Notes on a minibinder for a DUF4406 domain-containing protein from Selenomonas

The target is a DUF4406 domain-containing protein from Selenomonas, possibly shown here as one domain of a longer chain. The binder is a 90-residue minibinder.

Target sequence: MKRYYISHPFTGNEEANLADAERIRAELKASYPNICFMNPLGMFGDGGTTDYCTALADAMELLSCCEAIILCPGWERSIGCRAEKAYAIHKGIKITYLNEFNAETAKEKNDECGADKR
Starting design: GLPKIDYDNMSIPELEKAADKAYEKASPEEQKELEEAIKKIKAADDPIDAALATIKELHKKNGGKLSMAISVVMLYKLIKLFKEAAAALQ

Predicted starting complex, target first:
């Protein structure tokens, strides 16, 4: 089973960011049931027990086991997401972007539930 | 206390300023530990992997917890290495 890493901003709005990342993971899984989508925010976003630097290093350990990274909106302004992208490039891990990924999925399924996708 | 840092809405120059302040406020022992870590990372064949390994070593040495000073400074050094690597690939 393929493993794809979800790179999503966290700090500044932690509860909303965690919920958004989990929503994204669930929607991707519904569309691609044979892919394991990894949400590091559920694993390392423990509200301050683990410092940001250590959490990021642990997240990169997880990313190193993945075949692709999916960069979510807001990644451009996130120290963590930019670092994850750079690490993926360093390790030869495929770079993908959620906006482009969803746009292709939306085209293939532009029917009954289009309103829900907004 | 130090204010909570919003890393995921922060520019690299802002992180650099935070790291400089954190280093200045670090104890002499922490400063020495950071300088030794940075020197080791610079000497490594793969500085990115060395930086990640060094963060794990510092975490273990400090009883499974990084001080704010060590955490912020090491994060900046890691990010700087990634930025340089990404620029070199473009």
């Amino acid at each position: 089973m393929k493993r794809y890493y979800i790179s999503h901003p966290f700090t500044g709005n932690e509860e909303a960011n965690l919920a958004d990342a989990e929503r994204i993971r669930a929607e991707l899984k519904a569309s691609y049931p044979n892919i394991c989508f990894m949400n590091p925010l559920g694993m390392f976003g423990d509200g301050g027990t683990t410092d940001y630097c250590t959490a990021l290093a642990d997240a990169m350990e997880l990313l190193s086991c993945c075949e692709a990274i999916i960069l979510c909106p807001g990644w451009e302004r996130s120290i963590g997401c930019r670092a994850e992208k750079a690490y993926a490039i360093h390790k030869g891990i495929k770079i993908t972007y959620l906006n482009e990924f969803n746009a292709e999925t939306a085209k293939e399924k532009n029917d009954e539930c289009g309103a829900d996708k907004r | 206390g130090l204010p909570k840092i919003d890393y995921d809405n922060m520019s690299i120059p802002e992180l650099e300023k935070a790291a400089d302040k954190a280093y200045e406020k670090a104890s002499p022992e922490e400063q020495k530990e950071l300088e030794e870590a940075i020197k080791k990372i610079k000497a490594a064949d793969d500085p990115i992997d060395a930086a990640l390994a060094t963060i794990k070593e510092l975490h273990k040495k400090n009883g499974g917890k990084l001080s704010m000073a060590i955490s912020v400074v090491m994060l900046y050094k890691l990010i700087k290495l990634f930025k340089e690597a990404a620029a070199a690939l473009q």

The starting design meets the target through one loop and two helices. In the loop near its start, the binder's D6, Y7 and D8 gather around the target's T11, while Y7 and M10 form backbone hydrogen bonds with the target's I79 and R77. Helix 3 sets binder L52 against the target's A57, M60 and Y87, with D49 paired to K91 and K56 to E61. Helix 4 runs from S71, beside the target's D51, through I79 and F82 to L89, near the target's I89. The surface is thus greasy in the middle, with charged and polar residues around it. Everything here, structures and rankings alike, is computed: the rankings are predictions of binding taken from a model's interface score, not measurements.

The first mutant carries K83M. K83 sits on helix 4 and has no lasting contact with the target in the parent sequence. The mutant ranks level with its parent, so K83 stays. M83 now rests against the target's R82, but Y7 loses its backbone bond with the target's I79, and D8 loses touch with P9 and Y52. The gain and the losses may simply offset one another.

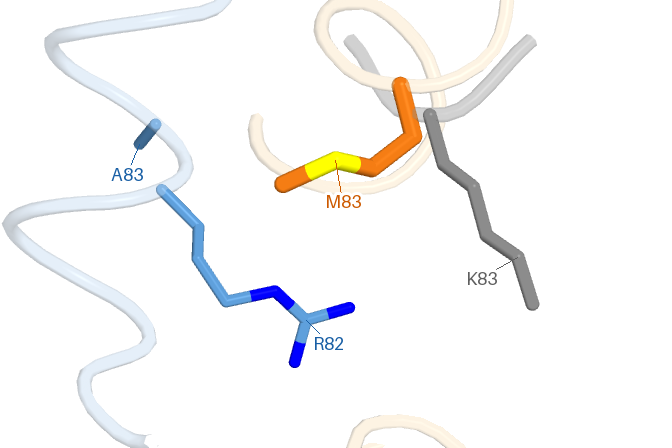
K83M on the binder, with the old side chain in gray, the new one in orange and the target's R82 and A83 in blue. Only one of the repeated predictions is pictured each time, with dashes for its possible hydrogen bonds; a bond that most other predictions lack is treated as absent in the text.

The mutation L52F changes the helix 3 leucine that lies against the target's A57, M60 and Y87. This mutant ranks lower, and L52 is kept. F52 touches the same three residues, while L75, on helix 4, loses its contact with the target's C53. Since the neighbors are unchanged, the likelier problem is size: a bulky aromatic ring may fit this spot less comfortably than leucine.

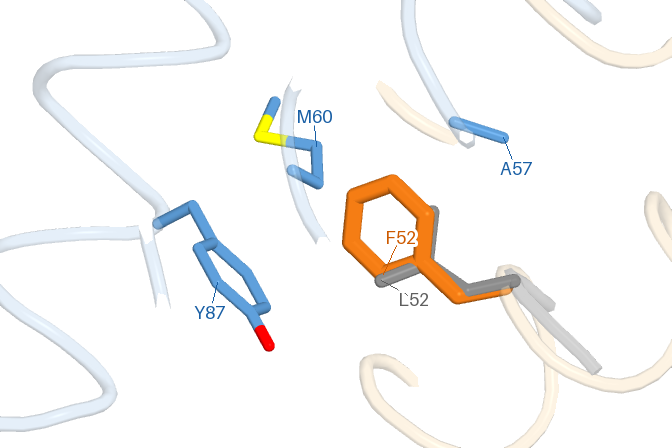
L52F on the binder, beside the target's A57, M60 and Y87.

The next mutant combines Y7F, D8Q, S71M and I79L. In the parent sequence, Y7 sits against the target's Y52 and bonds through its backbone to T11 and I79; D8 bonds with T11, Y52 and S78 and with the backbone of F10 and T11; S71 bonds to D51; and binder I79 lies against the target's I79 and A83. The mutant is a much poorer predicted binder and is dropped. The whole binder shifts on the target, F7 and Q8 keep little of the old network, and D6 loses T11. Losing so many polar contacts at once probably hurts, but the four mutations cannot be told apart.

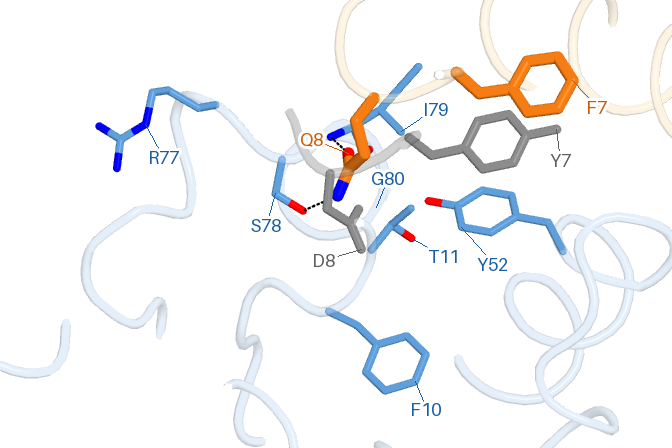
Y7F and D8Q on the binder, near the target's F10, T11, Y52, R77, S78, I79 and G80.

M10N is tested alone. M10, in the loop, touches the target's I79 and shares a backbone-to-backbone hydrogen bond with R77. The mutant ranks far lower, so M10 remains. N10 has no lasting contact with the target, and the loss spreads: D6 and Y7 both give up their hydrogen bonds to T11, and Y7 its bond with I79. A polar asparagine is probably a poor replacement for a greasy side chain beside an isoleucine.

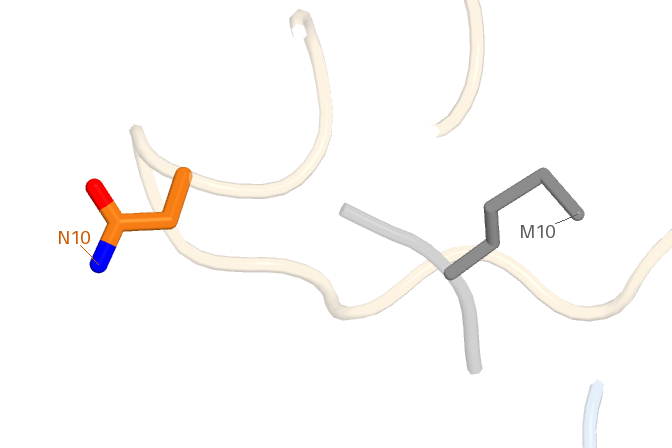
M10N on the binder, with the old binder laid onto the new pose and no target residue close enough to be drawn.

K21E reverses a charge on helix 1, at a position that does not touch the target. The mutant's rank is essentially unchanged, and the parent sequence keeps K21. E21 makes no lasting contact either, which probably explains why even a full change of charge has so little effect.

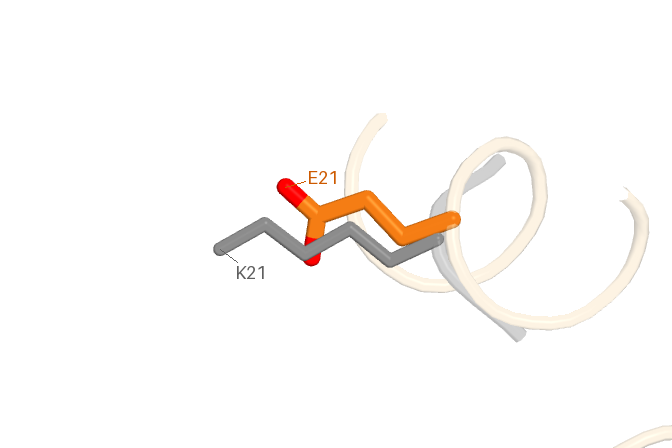
K21E on the binder, with no target residue close enough to be drawn.

D49Q removes a negative charge from helix 3, where D49 forms a salt bridge with the target's K91. The mutant ranks higher, so Q49 joins the parent sequence. The contacts don't explain this. Q49 only grazes the target's Y87, and D46 loses its hydrogen bond to H90. Elsewhere, A85 gains contact with H90 and A86 with the target's A86, while K83 now lies near R82, a residue of like charge.

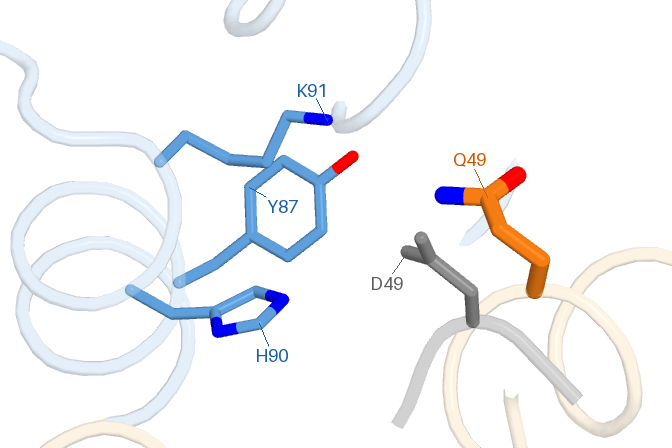
D49Q on the binder, beside the target's Y87, H90 and K91.

Four mutations come next: Y7F, N9E, H59A and F82Y. Y7 bonds to T11 and I79 through its backbone and rests on the target's Y52; N9 shares a backbone bond with R77; H59 lies against T54; and F82 covers M60, A83, A86 and Y87. The mutant ranks far lower and is set aside. F7 keeps T11 and Y52, E9 forms a salt bridge with R77, A59 hardly reaches T54, and Y82 touches all of F82's neighbors. Y7 and M10 lose their backbone bonds with I79 and R77, which may matter more than the new salt bridge, though the set cannot be separated.

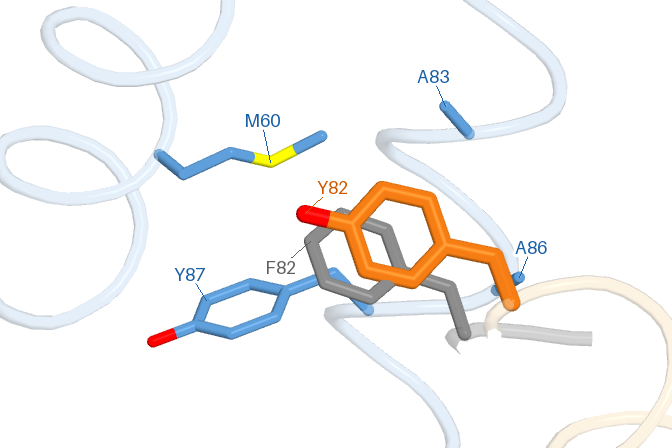
F82Y on the binder, against the target's M60, A83, A86 and Y87.

Another set of four is Q49D, L52I, F82S and K83M. Q49 barely meets the target's Y87, L52 lies against A57 and M60, F82 covers M60, A83, A86 and Y87, and K83 sits close to R82. This mutant is a better predicted binder, and all four mutations are carried forward. D49 regains its salt bridge with K91 and bonds to Y87, I52 reaches A57, M60 and Y87, and M83 rests on R82. S82 makes only slight contact where the phenylalanine had plenty. Replacing a lysine near an arginine with a neutral side chain may help here, but the gain belongs to the set, and K83M alone changed nothing in the starting design.

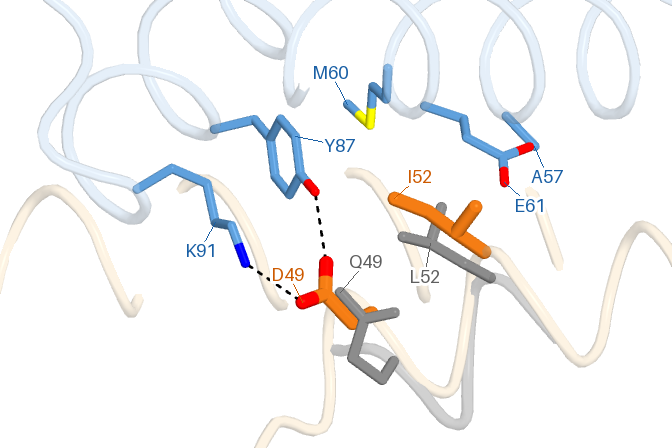
Q49D and L52I on the binder, near the target's A57, M60, E61, Y87 and K91.

Next come H59K, L66K, L78Y and I79W. In the new parent sequence, H59 touches T54, L66 touches D51 and C53, L78 lies on L56 and M60, and binder I79 meets the target's L56, I79 and A83. The mutant ranks far lower, and none of the four is kept. K59 hardly touches D51 and T54, K66 keeps only D51, and Y78 adds A83 to its old neighbors. W79 holds on to the target's I79 alone, perhaps because so large a side chain fits poorly, but the others could share the blame.

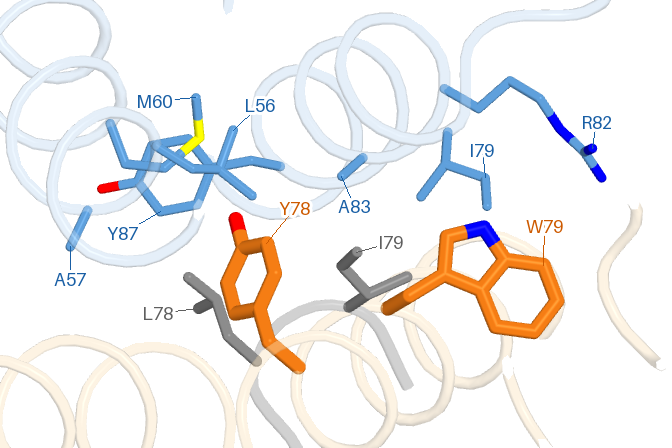
L78Y and I79W on the binder, near the target's L56, A57, M60, I79, R82, A83 and Y87.

The following mutant has K4Q, D46N, L78Y and I79S. K4 has slight contact with the target's E14 and G47; D46 bonds to H90 and forms a salt bridge with K91; L78 covers L56 and M60; and binder I79 touches L56, I79 and A83. It is a far poorer predicted binder, and the parent sequence stands. Q4 loses the target, N46 keeps the bond to H90 but not the salt bridge, and Y78 keeps both neighbors. S79 retains only the target's I79. A small polar serine probably covers this greasy patch less well, though its share of the drop is unknown.

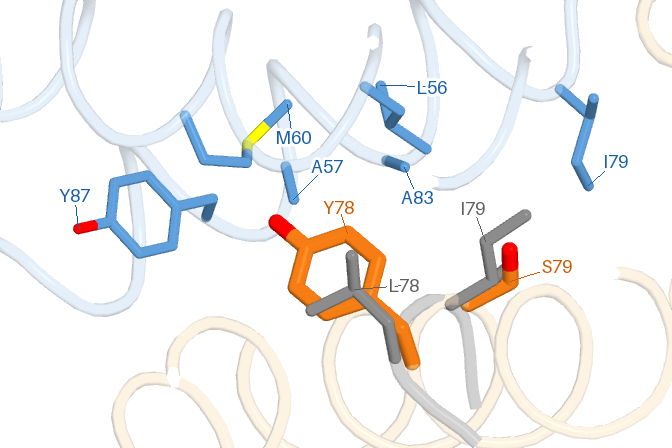
L78Y and I79S on the binder, near the target's L56, A57, M60, I79, A83 and Y87.

D6N is a single mutation in the loop, where D6 bonds to the target's T11 and rests against it. The ranking hardly moves, and D6 stays. N6 still bonds to T11 and now sits against G12, while D46 loses its packing on H90. Asparagine is close to aspartate in size and still polar, so the charge itself is probably not essential here.

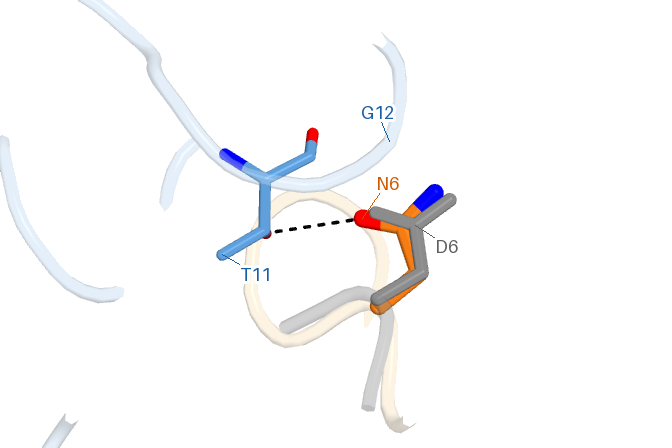
D6N on the binder, beside the target's T11 and G12.

D8W, I12K, I55V and I79N are made together. D8 bonds with T11 and S78 and with the backbone of F10 and T11; I12, on helix 1, touches the target's I79; I55 lies on C53 and A57; and binder I79 covers L56, I79 and A83. The mutant ranks far lower and is not kept. W8 spreads over T11, Y52, L56 and G80, and V55 keeps its neighbors and adds T54. K12, however, only brushes R82, and N79 is left with a hydrogen bond to the backbone of the target's I79. Putting charged and polar groups at two greasy contacts is a likely cause, but not a proven one.

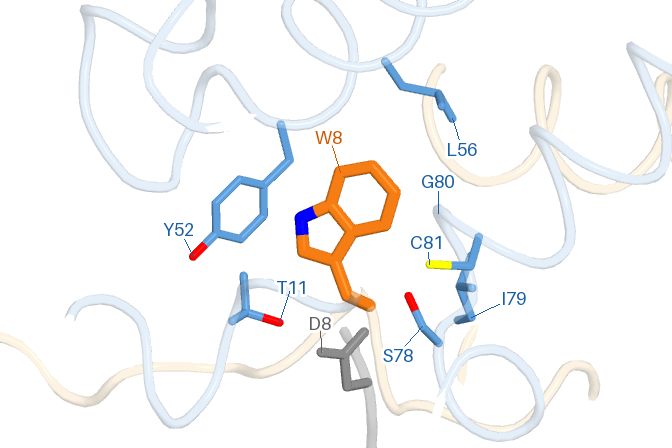
D8W on the binder, near the target's T11, Y52, L56, S78, I79, G80 and C81.

D8Q is then tried by itself, removing the charge from that same loop residue and its bonds to F10, T11 and S78. The mutant holds level with the parent sequence, which keeps D8. Q8 retains only the hydrogen bond from its own backbone to T11, and D6 loses its bond to T11, though Y7 now rests on that residue. The side-chain bonds of D8 may therefore count for less than their number suggests.

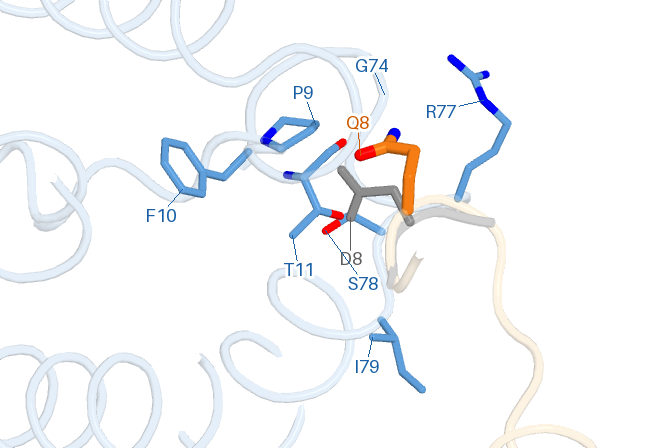
D8Q on the binder, near the target's P9, F10, T11, G74, R77, S78 and I79.

D8E keeps the charge at this position and lengthens the side chain. Again there is no real difference in rank, and D8 remains. E8 touches P9, F10, T11 and Y52, keeps the bonds to F10 and T11, and exchanges S78 for Y52. With glutamine and glutamate both level with aspartate, the position seems tolerant of modest changes in charge and length.

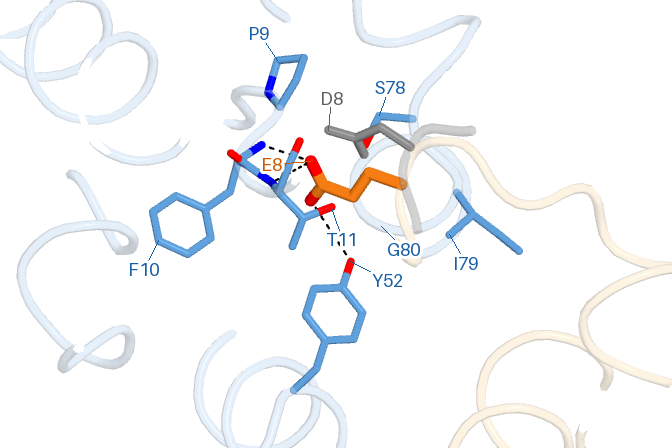
D8E on the binder, near the target's P9, F10, T11, Y52, S78, I79 and G80.

L78F enlarges a helix 4 leucine that lies against the target's L56 and M60. The mutant ranks lower, and L78 is retained. F78 still touches both residues, but binder I79 loses L56, and D46 and A85 lose their packing on H90. New contacts from M10 to I79 and from K56 to E61 do not make up for it. The larger aromatic ring may be crowding a spot that suits leucine.

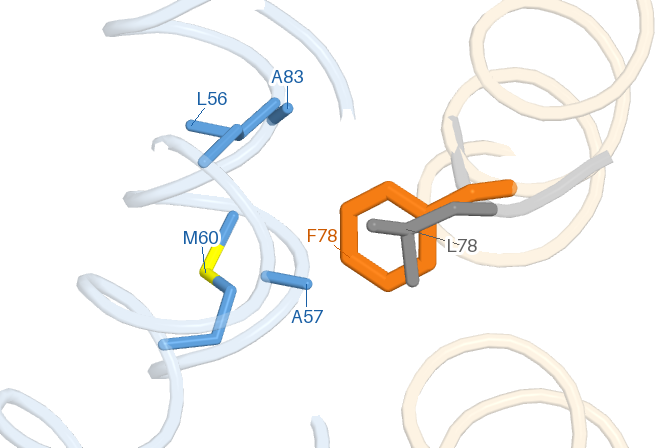
L78F on the binder, near the target's L56, A57, M60 and A83.

I12E, D49S, I52L and S71F form another group. I12 touches the target's I79; D49 bonds to Y87 and pairs with K91; I52 covers A57, M60 and Y87; and S71 bonds to D51. The mutant ranks far lower, and the parent sequence is unchanged. E12 and S49 make only faint contact, L52 loses Y87, and F71 gains D51, Y52 and C53. A charged glutamate beside the target's isoleucine is one plausible cause among several.

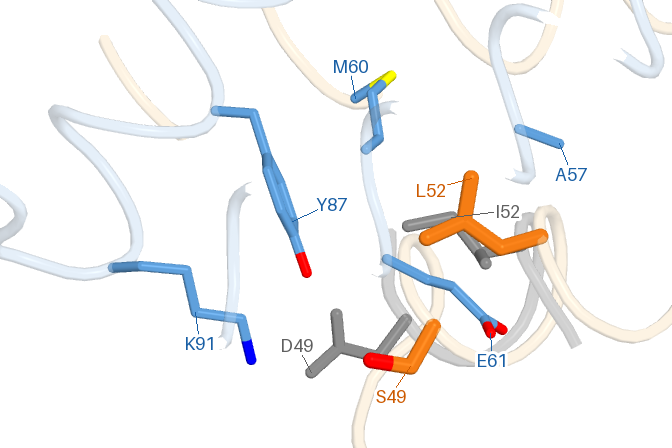
D49S and I52L on the binder, near the target's A57, M60, E61, Y87 and K91.

In S11T, I52L, S71Q and M83K, the changes look milder. S11 just reaches the target's I79, I52 covers A57, M60 and Y87, S71 bonds to D51, and M83 rests on R82. Even so, the mutant is a much poorer predicted binder and is discarded. T11 and L52 keep the same neighbors, and Q71 touches D51 and C53 without the hydrogen bond. K83 again places a positive charge near R82, which may contribute, but the contacts do not account for so large a drop.

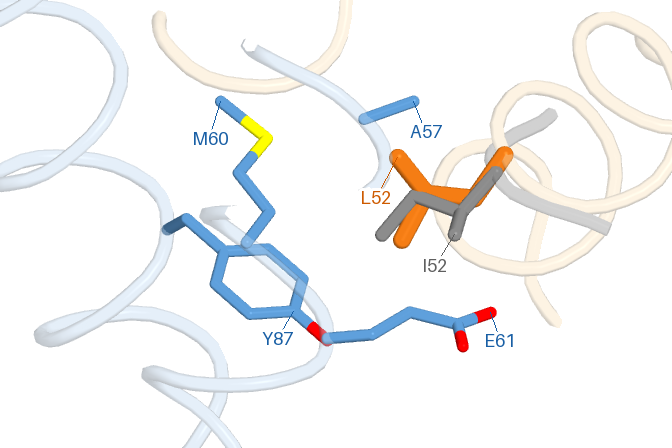
I52L on the binder, beside the target's A57, M60, E61 and Y87.

S71D changes only the serine at the start of helix 4 that bonds to the target's D51. The mutant ranks about the same as the parent sequence, and S71 is kept. D71 sits close to D51, a residue of like charge, yet its side chain also bonds to the backbone of Y52 and C53. Those bonds may offset the repulsion.

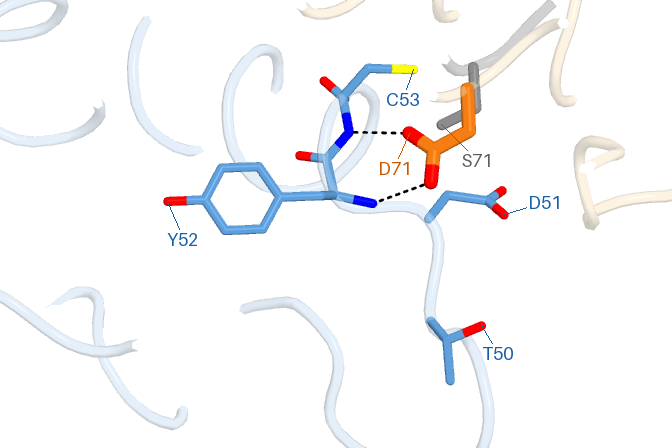
S71D on the binder, near the target's T50, D51, Y52 and C53.

The best design overall is therefore the parent sequence that gained Q49D, L52I, F82S and K83M. With D49 restored, it differs from the starting design by L52I, F82S and K83M, and it ranks far higher.

Final design: GLPKIDYDNMSIPELEKAADKAYEKASPEEQKELEEAIKKIKAADDPIDAAIATIKELHKKNGGKLSMAISVVMLYKLIKLSMEAAAALQ

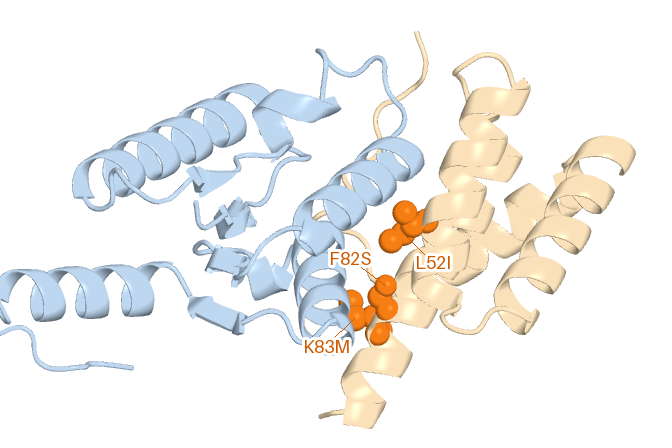
The whole final complex, with the target in pale blue, the binder in pale orange and the side chains that differ from the start as orange spheres.

For this target, the predictions favor a greasy core with polar partners around it. On helix 3, position 52 does best with a mid-sized aliphatic side chain against A57, M60 and Y87: phenylalanine alone ranks lower, and isoleucine is in the best design, though its own effect was never isolated. On helix 4, leucine is favored at 78, since phenylalanine alone costs rank and tyrosine appears only in mutants that fall far. Isoleucine at binder position 79 is the safe choice, because leucine, tryptophan, serine and asparagine all appear in failing groups. The same caution covers I12, where both charged replacements sit in such groups.

In the loop, M10 has the clearest case: asparagine alone brings a large drop, so a greasy side chain is favored beside the target's I79. D6 and D8 make many hydrogen bonds, yet D6N, D8Q and D8E all hold level, leaving room to vary them one at a time. S71 likewise accepts aspartate.

Around the rim, a neutral methionine at 83 looks preferable to lysine near R82, but only in combination. Position 49 is unsettled, as glutamine helped in one background and aspartate returned with the next gain. Coverage alone is a weak guide: F82 touched more of the target than the serine that replaced it, and the packing of D46 on H90 disappears even in mutants that hold their rank. What the predictions advise against is oversized aromatics at 52 and 78, polar replacement of M10, and several changes at once across the loop and helix 4.